Target, a DUF2383 domain-containing protein from Alteromonadaceae: MSAANYPSDNISYLINVLQSGITFYNDAIKAVSCNSTRALFSRILREKQQACNDLMPYANQQSDFTETSLLFEARKLYTHVVSMLSADSEQVFVDQLVALESRVLKQFDDALNEKQSQSCALLLRKIRTRMQQCYDELLSLKQARTRLLKDRA

Starting design, a 69-residue minibinder: SRRVRRAMRILRRGVERLARRVRPGSRSERILRRMLSIFDRSDAIESEDDRAEILALHARGIAVLAAAA

Co-folded model of the target and the binder:
């Protein structure tokens, strides 16, 4: 039944959140010098691009995808301010990206708590699993950097 | 929530005053103007948690800018 896909405001908001994250990761890639960290950020960015493409058919076509991401804009602005003045700008980006991904996971949980078609719910759970993996990798990076700083003290 | 909205209004007025005092066209002015834009749009946000987090981020950002001056 071709009409089983029902647009949802929560899906449009998820796309806004993912697109805001993509712009954040682009800035982060330019700001960090470590090749392995840039590679991780690039992988996460690509995961988010694919998630946006997969979710687009479920989105309300009248939605303004940029309208509801003010928190992420505020976080990005804060990150740029602090990183300009910080001795360790990479740590600032890592810390803020961990906070960003935690919020992304919450947004997927909120969307799954709403009524969704079966196909949309399956897609949301698949993408949520990928975003959880991204979060776990970032948290591991943050913890590894923290241990290195303690060892040099 | 009434306390968060009041704190946002006070902080917004402070940001506005600081933006008028910095050099026109400077990076600091651009940052402060973006903060004002986010404040003006944040009243439409339904989530009190999001508004509170925006307030915290702005307050921390302003403190960092002020310390650098």
């Amino acid at each position: 039944m071709s009409a089983a896909n029902y647009p949802s405001d929560n899906i449009s908001y998820l796309i806004n959140v993912l697109q805001s994250g993509i712009t954040f990761y682009n800035d982060a890639i330019k700001a960090v010098s470590c090749n392995s960290t840039r590679a991780l950020f690039s992988r996460i960015l690509r995961e988010k691009q694919q998630a946006c493409n997969d979710l687009m058919p479920y989105a309300n076509q009248q939605s303004d995808f940029t309208e509801t991401s003010l928190l992420f804009e505020a976080r990005k602005l804060y990150t740029h301010v602090v990183s300009m003045l910080s001795a360790d700008s990479e740590q600032v980006f890592v810390d803020q990206l961990v906070a960003l991904e935690s919020r992304v996971l919450k947004q997927f949980d909120d969307a799954l708590n709403e009524k969704q078609s079966q196909s949309c719910a399956l897609l949301l759970r698949k993408i949520r699993t990928r975003m959880q993996q991204c979060y776990d990798e970032l948290l591991s990076l943050k913890q590894a950097r923290t241990r290195l700083l303690k060892d040099r003290a | 929530s009434r306390r968060v909205r009041r704190a946002m209004r006070i902080l917004r007025r402070g940001v506005e005053r600081l933006a008028r005092r910095v050099r026109p066209g400077s990076r600091s002015e651009r940052i402060l103007r973006r903060m004002l834009s986010i404040f003006d749009r944040s009243d439409a946000i339904e989530s009190e948690d999001d508004r509170a987090e925006i307030l915290a981020l702005h307050a921390r950002g302003i403190a960092v800018l002020a310390a650098a001056a």

The site was a helical surface of the target, with hydrophobic side chains running from L70 and L71 through A74, L77, Y78 and V81 to L85, and the charged E73, R75 and R103 alongside. The binder lay against it with its second and third helices. All structures and outcomes described here were computed, and none was measured in an experiment. Each mutant was built from and compared with the current lead, initially the starting design.

The first mutant combined R27E and R60K. The binder's R27, in helix 2, had rested against target M84, and R60, in helix 3, against target Y78. The pair ranked worse. Both replacements kept those partners and E27 added a hydrogen bond to target H80, while binder H58 lost touch with target A74. Neither mutation could be blamed individually.

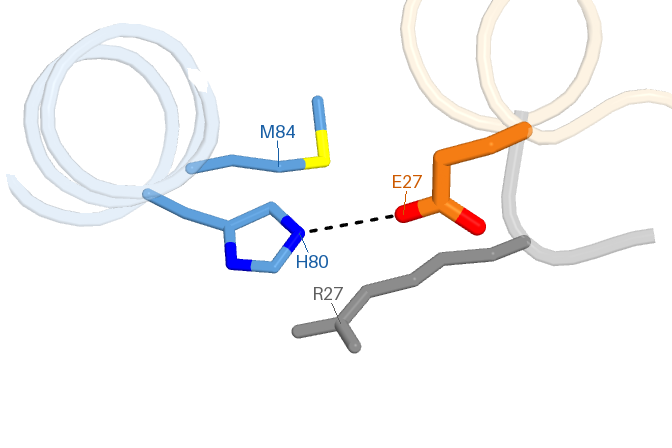
R27E beside target H80 and M84, with the old side chain in gray, the new one in orange and target residues in blue. Dashes in these pictures mark polar contacts in a single prediction; the text goes by what most predictions agree on, which may be fewer bonds.

D50A removed a helix 3 carboxylate that formed a salt bridge with target R103. This mutant ranked far worse and could not be placed reliably on the target. Alanine cannot pair with arginine, so the bridge was probably an important anchor.

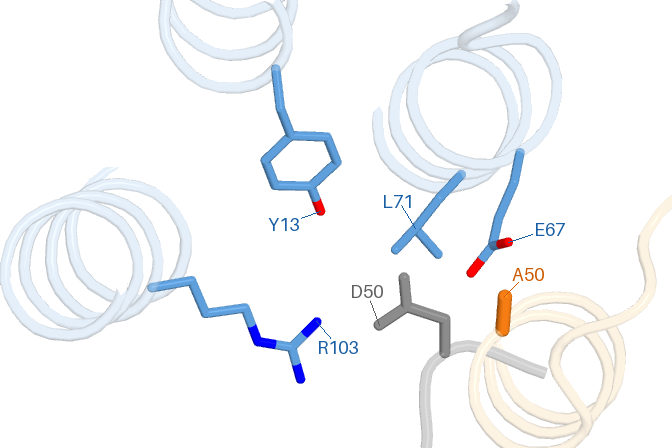
D50A with target Y13, E67, L71 and R103.

H58Y enlarged a helix 3 residue that lay against target A74. The ranking fell steeply, and no dependable binding mode emerged. Tyrosine may have been too large for a spot where the helices approach closely.

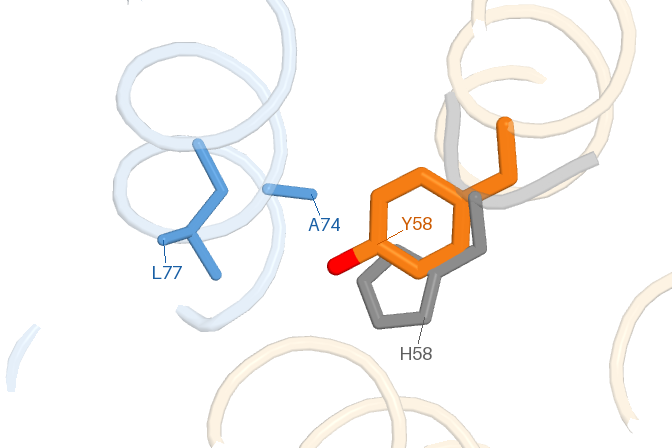
H58Y near target A74 and L77.

R60Y put an aromatic ring in place of the arginine that leaned on target Y78. The result ranked worse. Y60 met target V82 instead, and although binder I38 and L65 gained hydrophobic contacts, H58 lost its contact with target A74. Arginine's long, flexible chain may have suited the face of Y78 better.

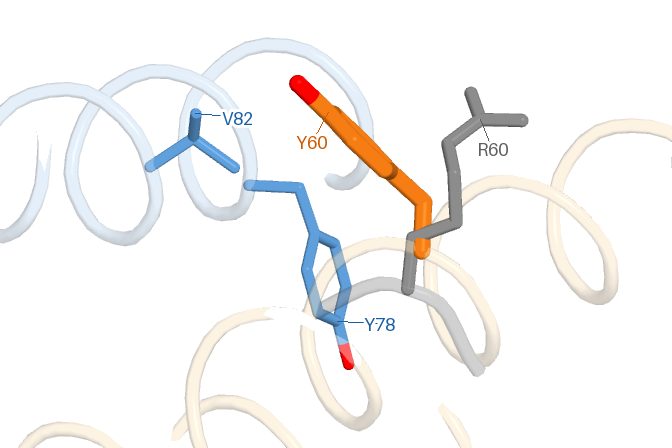
R60Y alongside target Y78 and V82.

V15A trimmed a helix 1 residue that had no lasting contact with the target. It ranked better and became the current lead. A15 also stayed off the interface. Elsewhere, binder R27 gained a hydrogen bond to target H80, while M35 left target L77 and R41 lost its salt bridge to target E73. These shifts did not explain the gain, though alanine's preference for helices may have helped the fold.

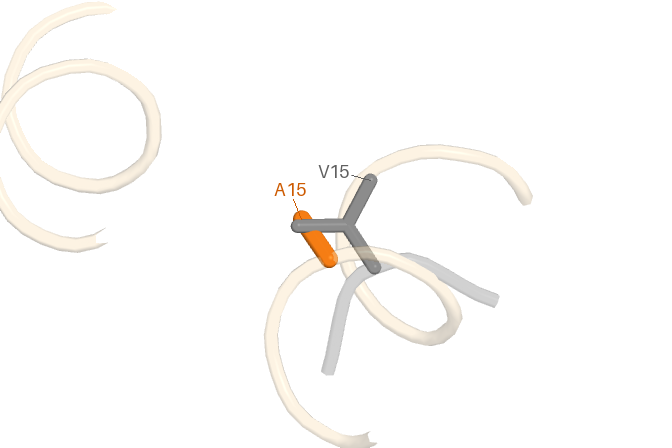
V15A, with no target residue near enough to be drawn.

G61L and A68L came together in helix 3, where G61 had only grazed target Y78 and V81, and A68 had touched target L85. The double mutant ranked better and took over as the current lead, with V15A retained. L61 nestled against target L77, Y78 and V81, and L68 kept the contact with L85. Binder R41 regained its bridge, D50 reached target L71, and H58 and V64 gave up contacts. Filling the space above a glycine with a hydrophobic, helix-friendly side chain was a plausible benefit, but the two leucines were not tested separately.

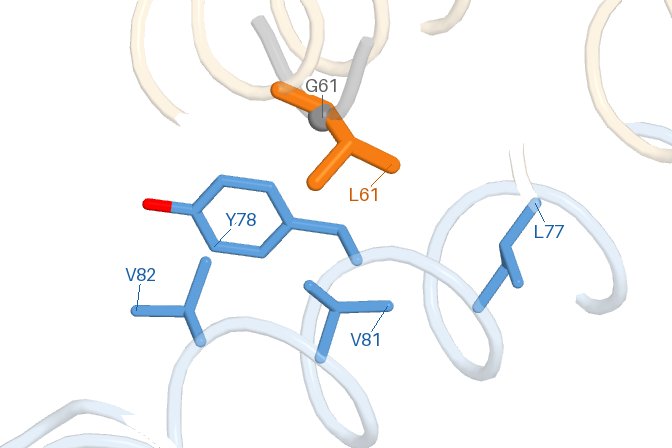
G61L among target L77, Y78, V81 and V82.

S47W changed a serine in the loop between helices 2 and 3 that just brushed target R103. This ranked worse. The tryptophan reached target Y13 and binder H58 returned to target A74, but I38 lost target L70. A new contact at the edge may have come at the expense of central packing.

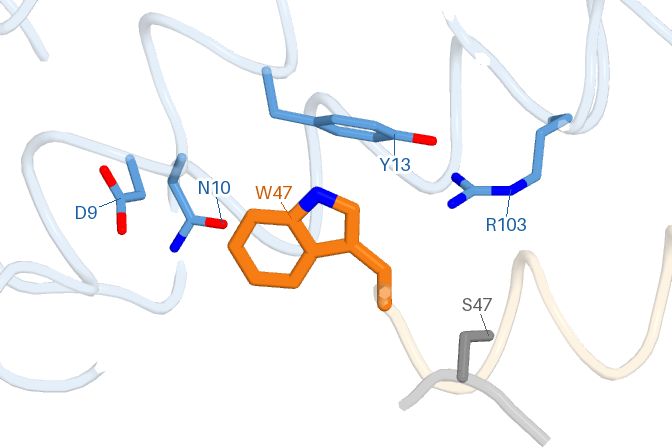
S47W with target D9, N10, Y13 and R103.

The next mutant paired S42Q with E53K. Binder S42, in helix 2, had skimmed target L70, while E53, in helix 3, lay against target L71 and formed salt bridges with R75 and, in the current lead, R103. It ranked far worse, with no trustworthy placement. Lysine between two arginines would be expected to meet repulsion, although S42Q could also have contributed.

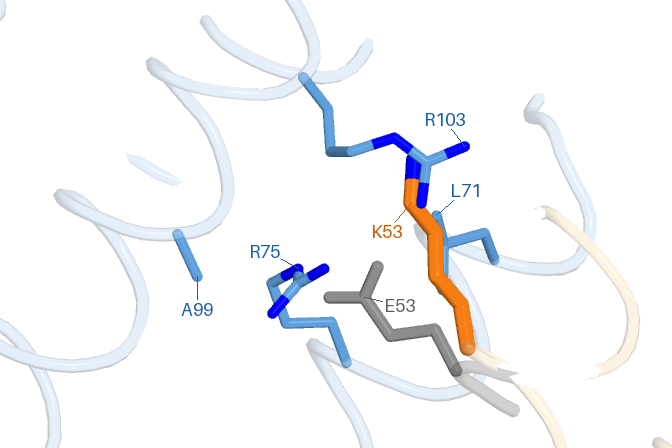
E53K laid onto the earlier design's pose, with target L71, R75, A99 and R103.

I54V and R60V shortened two helix 3 residues: I54 had sat against target L70, L71 and A74, and R60 against target Y78. Together they ranked worse. V60 still touched Y78, but both V54 and binder I38 lost target L70. Looser packing around that leucine was a likely cost, and valine's weak helix preference may have added to it.

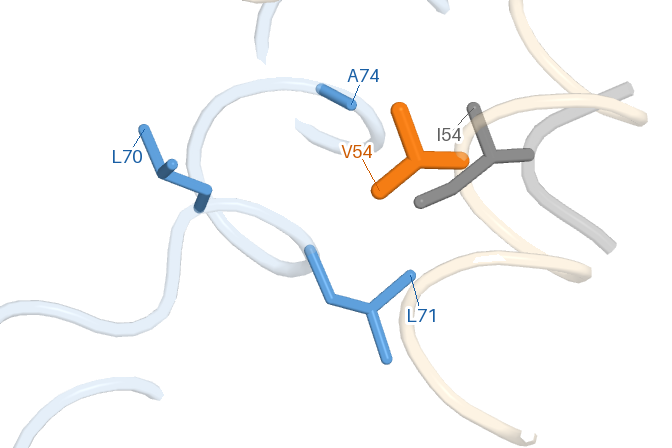
I54V facing target L70, L71 and A74.

I54L altered the shape of the same isoleucine, and was joined by L65N, at a helix 3 position only lightly in contact with target V81. The mutant ranked worse. The binder adopted a different pose, with L54 off the interface and N65 against target L70 and L71. Either mutation could have unsettled the original arrangement.

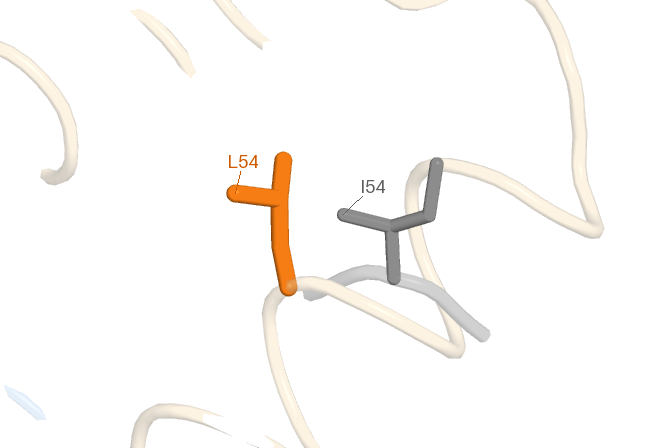
I54L with the old binder laid onto the new pose, and no target residue close enough to draw.

E53R, on its own, reversed the charge of the glutamate that bridged target R75 and R103. It ranked far worse, and the prediction settled on no convincing complex. This supported the inference that the target's arginine pair needs an acidic partner here.

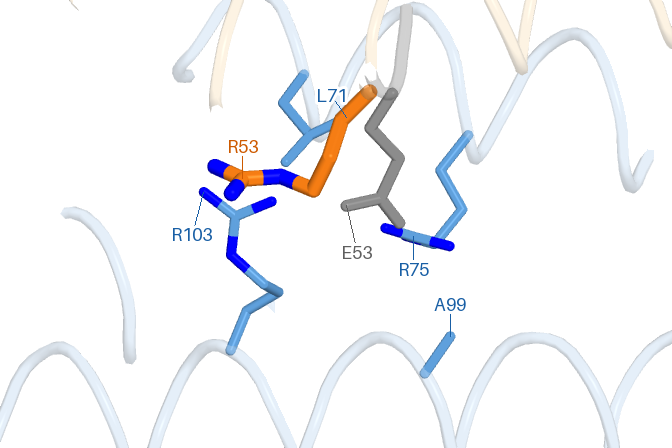
E53R laid onto the earlier design's pose, near target L71, R75, A99 and R103.

I45T made a loop residue that rested on target L70 smaller and more polar. The ranking was essentially unchanged, and the current lead stayed. T45 kept only a faint contact with L70 and binder I38 lost it, but binder E46 moved against it, I31 reached target L77 and H58 reached target A74. These gains may have offset the losses.

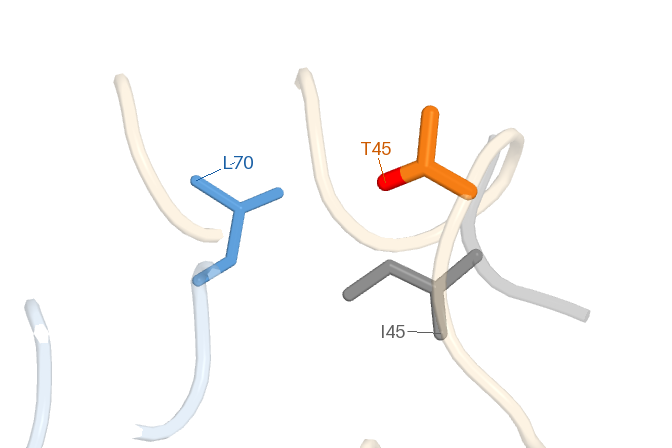
I45T next to target L70.

R34E replaced a helix 2 arginine that lay along target L77. The mutant ranked far worse and lacked a reliable pose. Glutamate offers less hydrocarbon to cover a leucine, and its charge may have been repelled by nearby target E73.

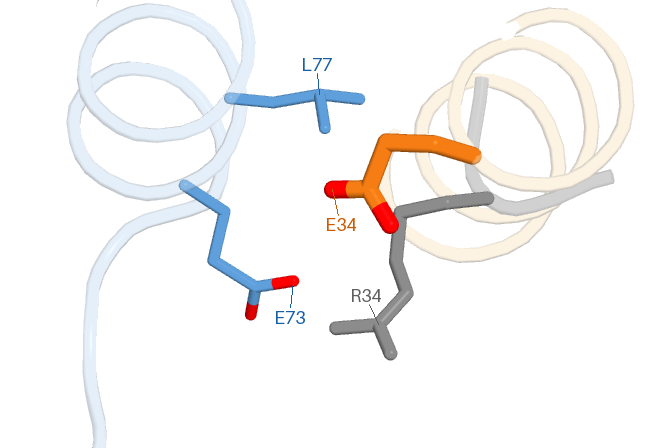
R34E laid onto the earlier design's pose, with target E73 and L77.

I45L and L57W were made together. The loop's I45 had touched target L70, and L57, in helix 3, had fitted against target A74, R75 and Y78. The combination ranked far worse, leaving the binder's position uncertain. Since position 45 had tolerated threonine, crowding by the tryptophan seemed the likelier cause, though it was not isolated.

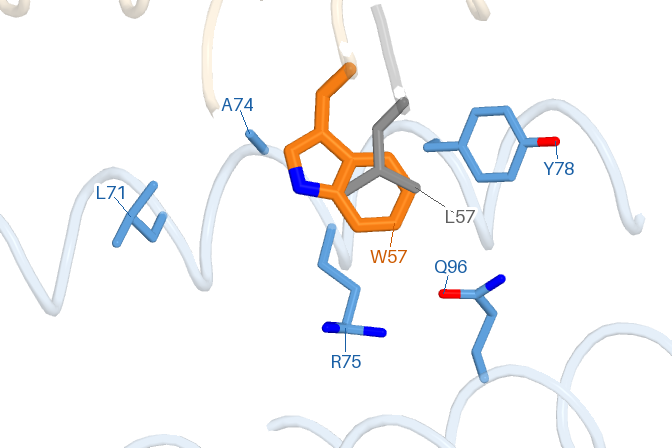
L57W amid target L71, A74, R75, Y78 and Q96.

E46R reversed a loop charge that had only a glancing contact with target M1. It ranked about level with the current lead and was not kept. R46 found no consistent partner, which suggested that charge mattered little at this peripheral position.

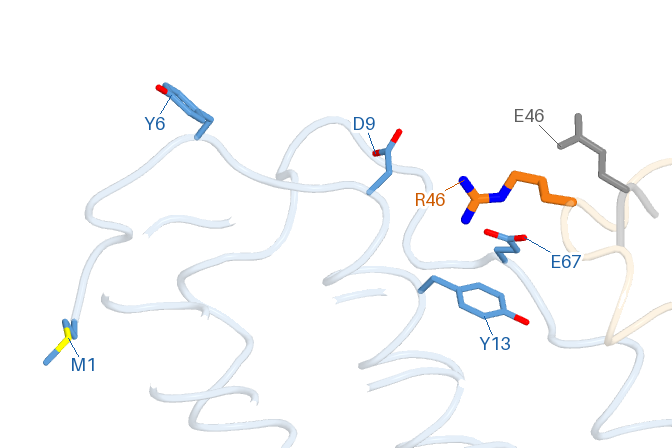
E46R with target M1, Y6, D9, Y13 and E67.

I54M put a longer, unbranched chain where isoleucine met target L70, L71 and A74. The outcome ranked far worse. Methionine reached the same residues, and the only contact lost was between binder I38 and target L70. The contacts alone did not explain so large a drop, but isoleucine's more rigid, branched shape may have fitted better.

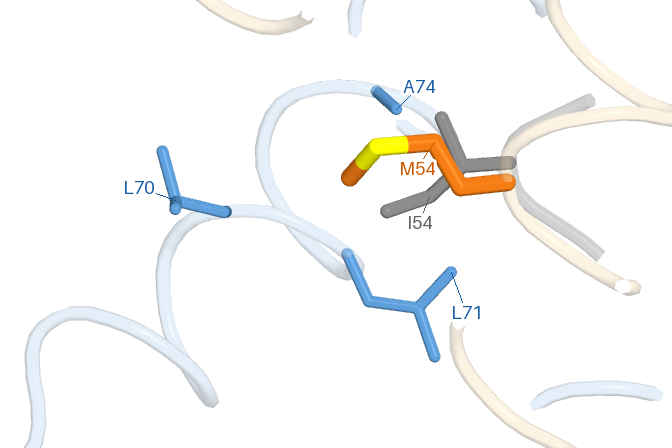
I54M against target L70, L71 and A74.

I54W brought a bulky ring system to that same patch of target L70, L71 and A74. It too ranked far worse, this time without a credible docked arrangement. The space was probably too tight for tryptophan, consistent with a position that demands a particular shape.

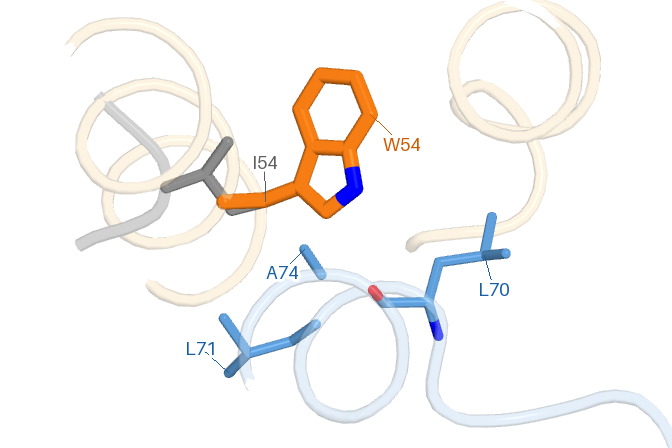
I54W with target L70, L71 and A74.

R27E was then tried alone, at a position that by now only brushed target M84. It ranked worse. The binder shifted to another pose, in which E27 had no stable contact with the target. The arginine's slight contact did not account for this, but the result suggested that R27E had contributed to the first mutant's decline.

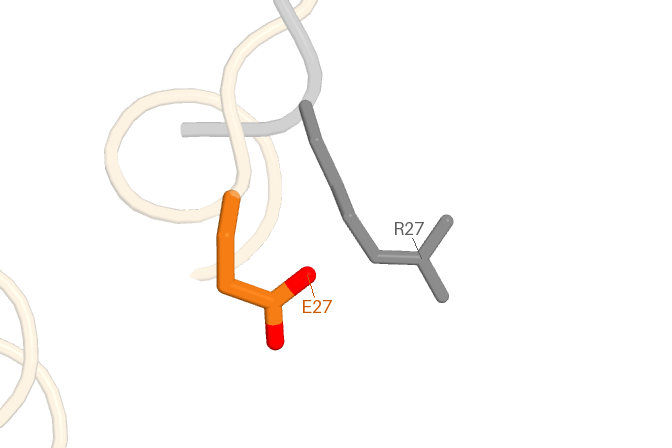
R27E with the old binder laid onto the new pose, and no target residue within drawing range.

E53D and L61V shortened two helix 3 side chains while preserving their chemical character. E53 had touched target L71 and bridged R75 and R103, and L61 had covered target L77, Y78 and V81. This mutant ranked far worse, and no pose could be assigned with confidence. Aspartate may have fallen short of the arginines, valine may have left a gap, or both.

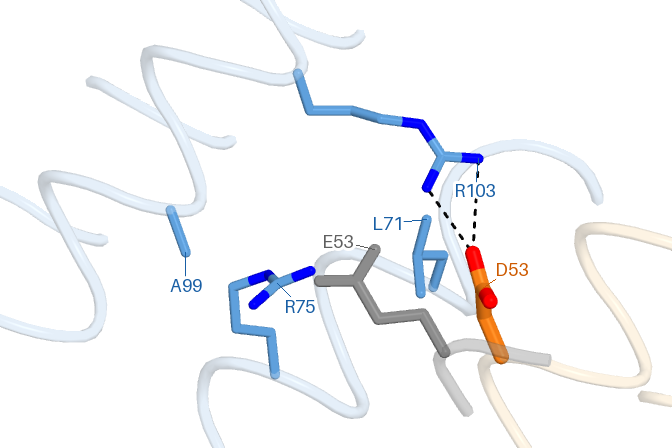
E53D with target L71, R75, A99 and R103.

The best design overall carried V15A, G61L and A68L. It ranked far better than the start, and its interface was predicted with confidence.

Final design: SRRVRRAMRILRRGAERLARRVRPGSRSERILRRMLSIFDRSDAIESEDDRAEILALHARLIAVLAALA

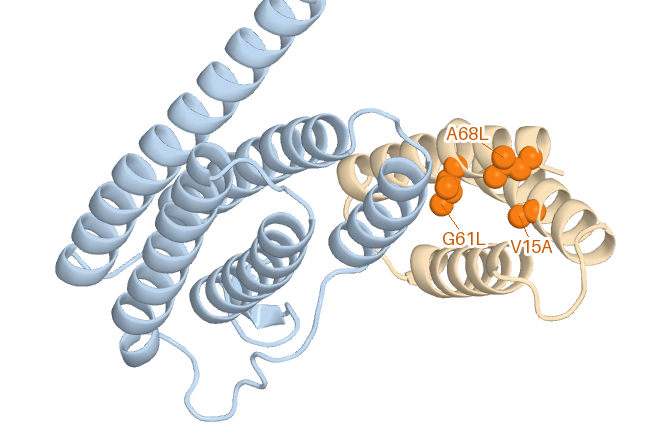
The whole final complex, with the target in pale blue, the binder in pale orange and the side chains that differ from the start as orange spheres.

The predictions favored a binder that covered this target's hydrophobic strip with closely fitting aliphatic side chains. Binder I38 and I54 lay against target L70 and A74, L57 against target A74, R75 and Y78, and I31 against target V81. Leucines at 61 and 68, favored as a pair, covered the stretch from target L77 to L85. Position 54 was especially selective, since every mutant that replaced its isoleucine ranked lower.

Around that core, the predictions favored acidic D50 and E53 facing target R103 and R75, and arginines at binder positions 34 and 60 lying along target L77 and Y78, with R41 bridging to target E73. Alanine was preferred to valine at position 15, away from the interface, and loop positions 45 and 46 showed some tolerance. The changes to avoid were removing or reversing the acidic anchors, placing glutamate at 27 or 34, and introducing large aromatic side chains at 47, 54, 58, 60 and probably 57.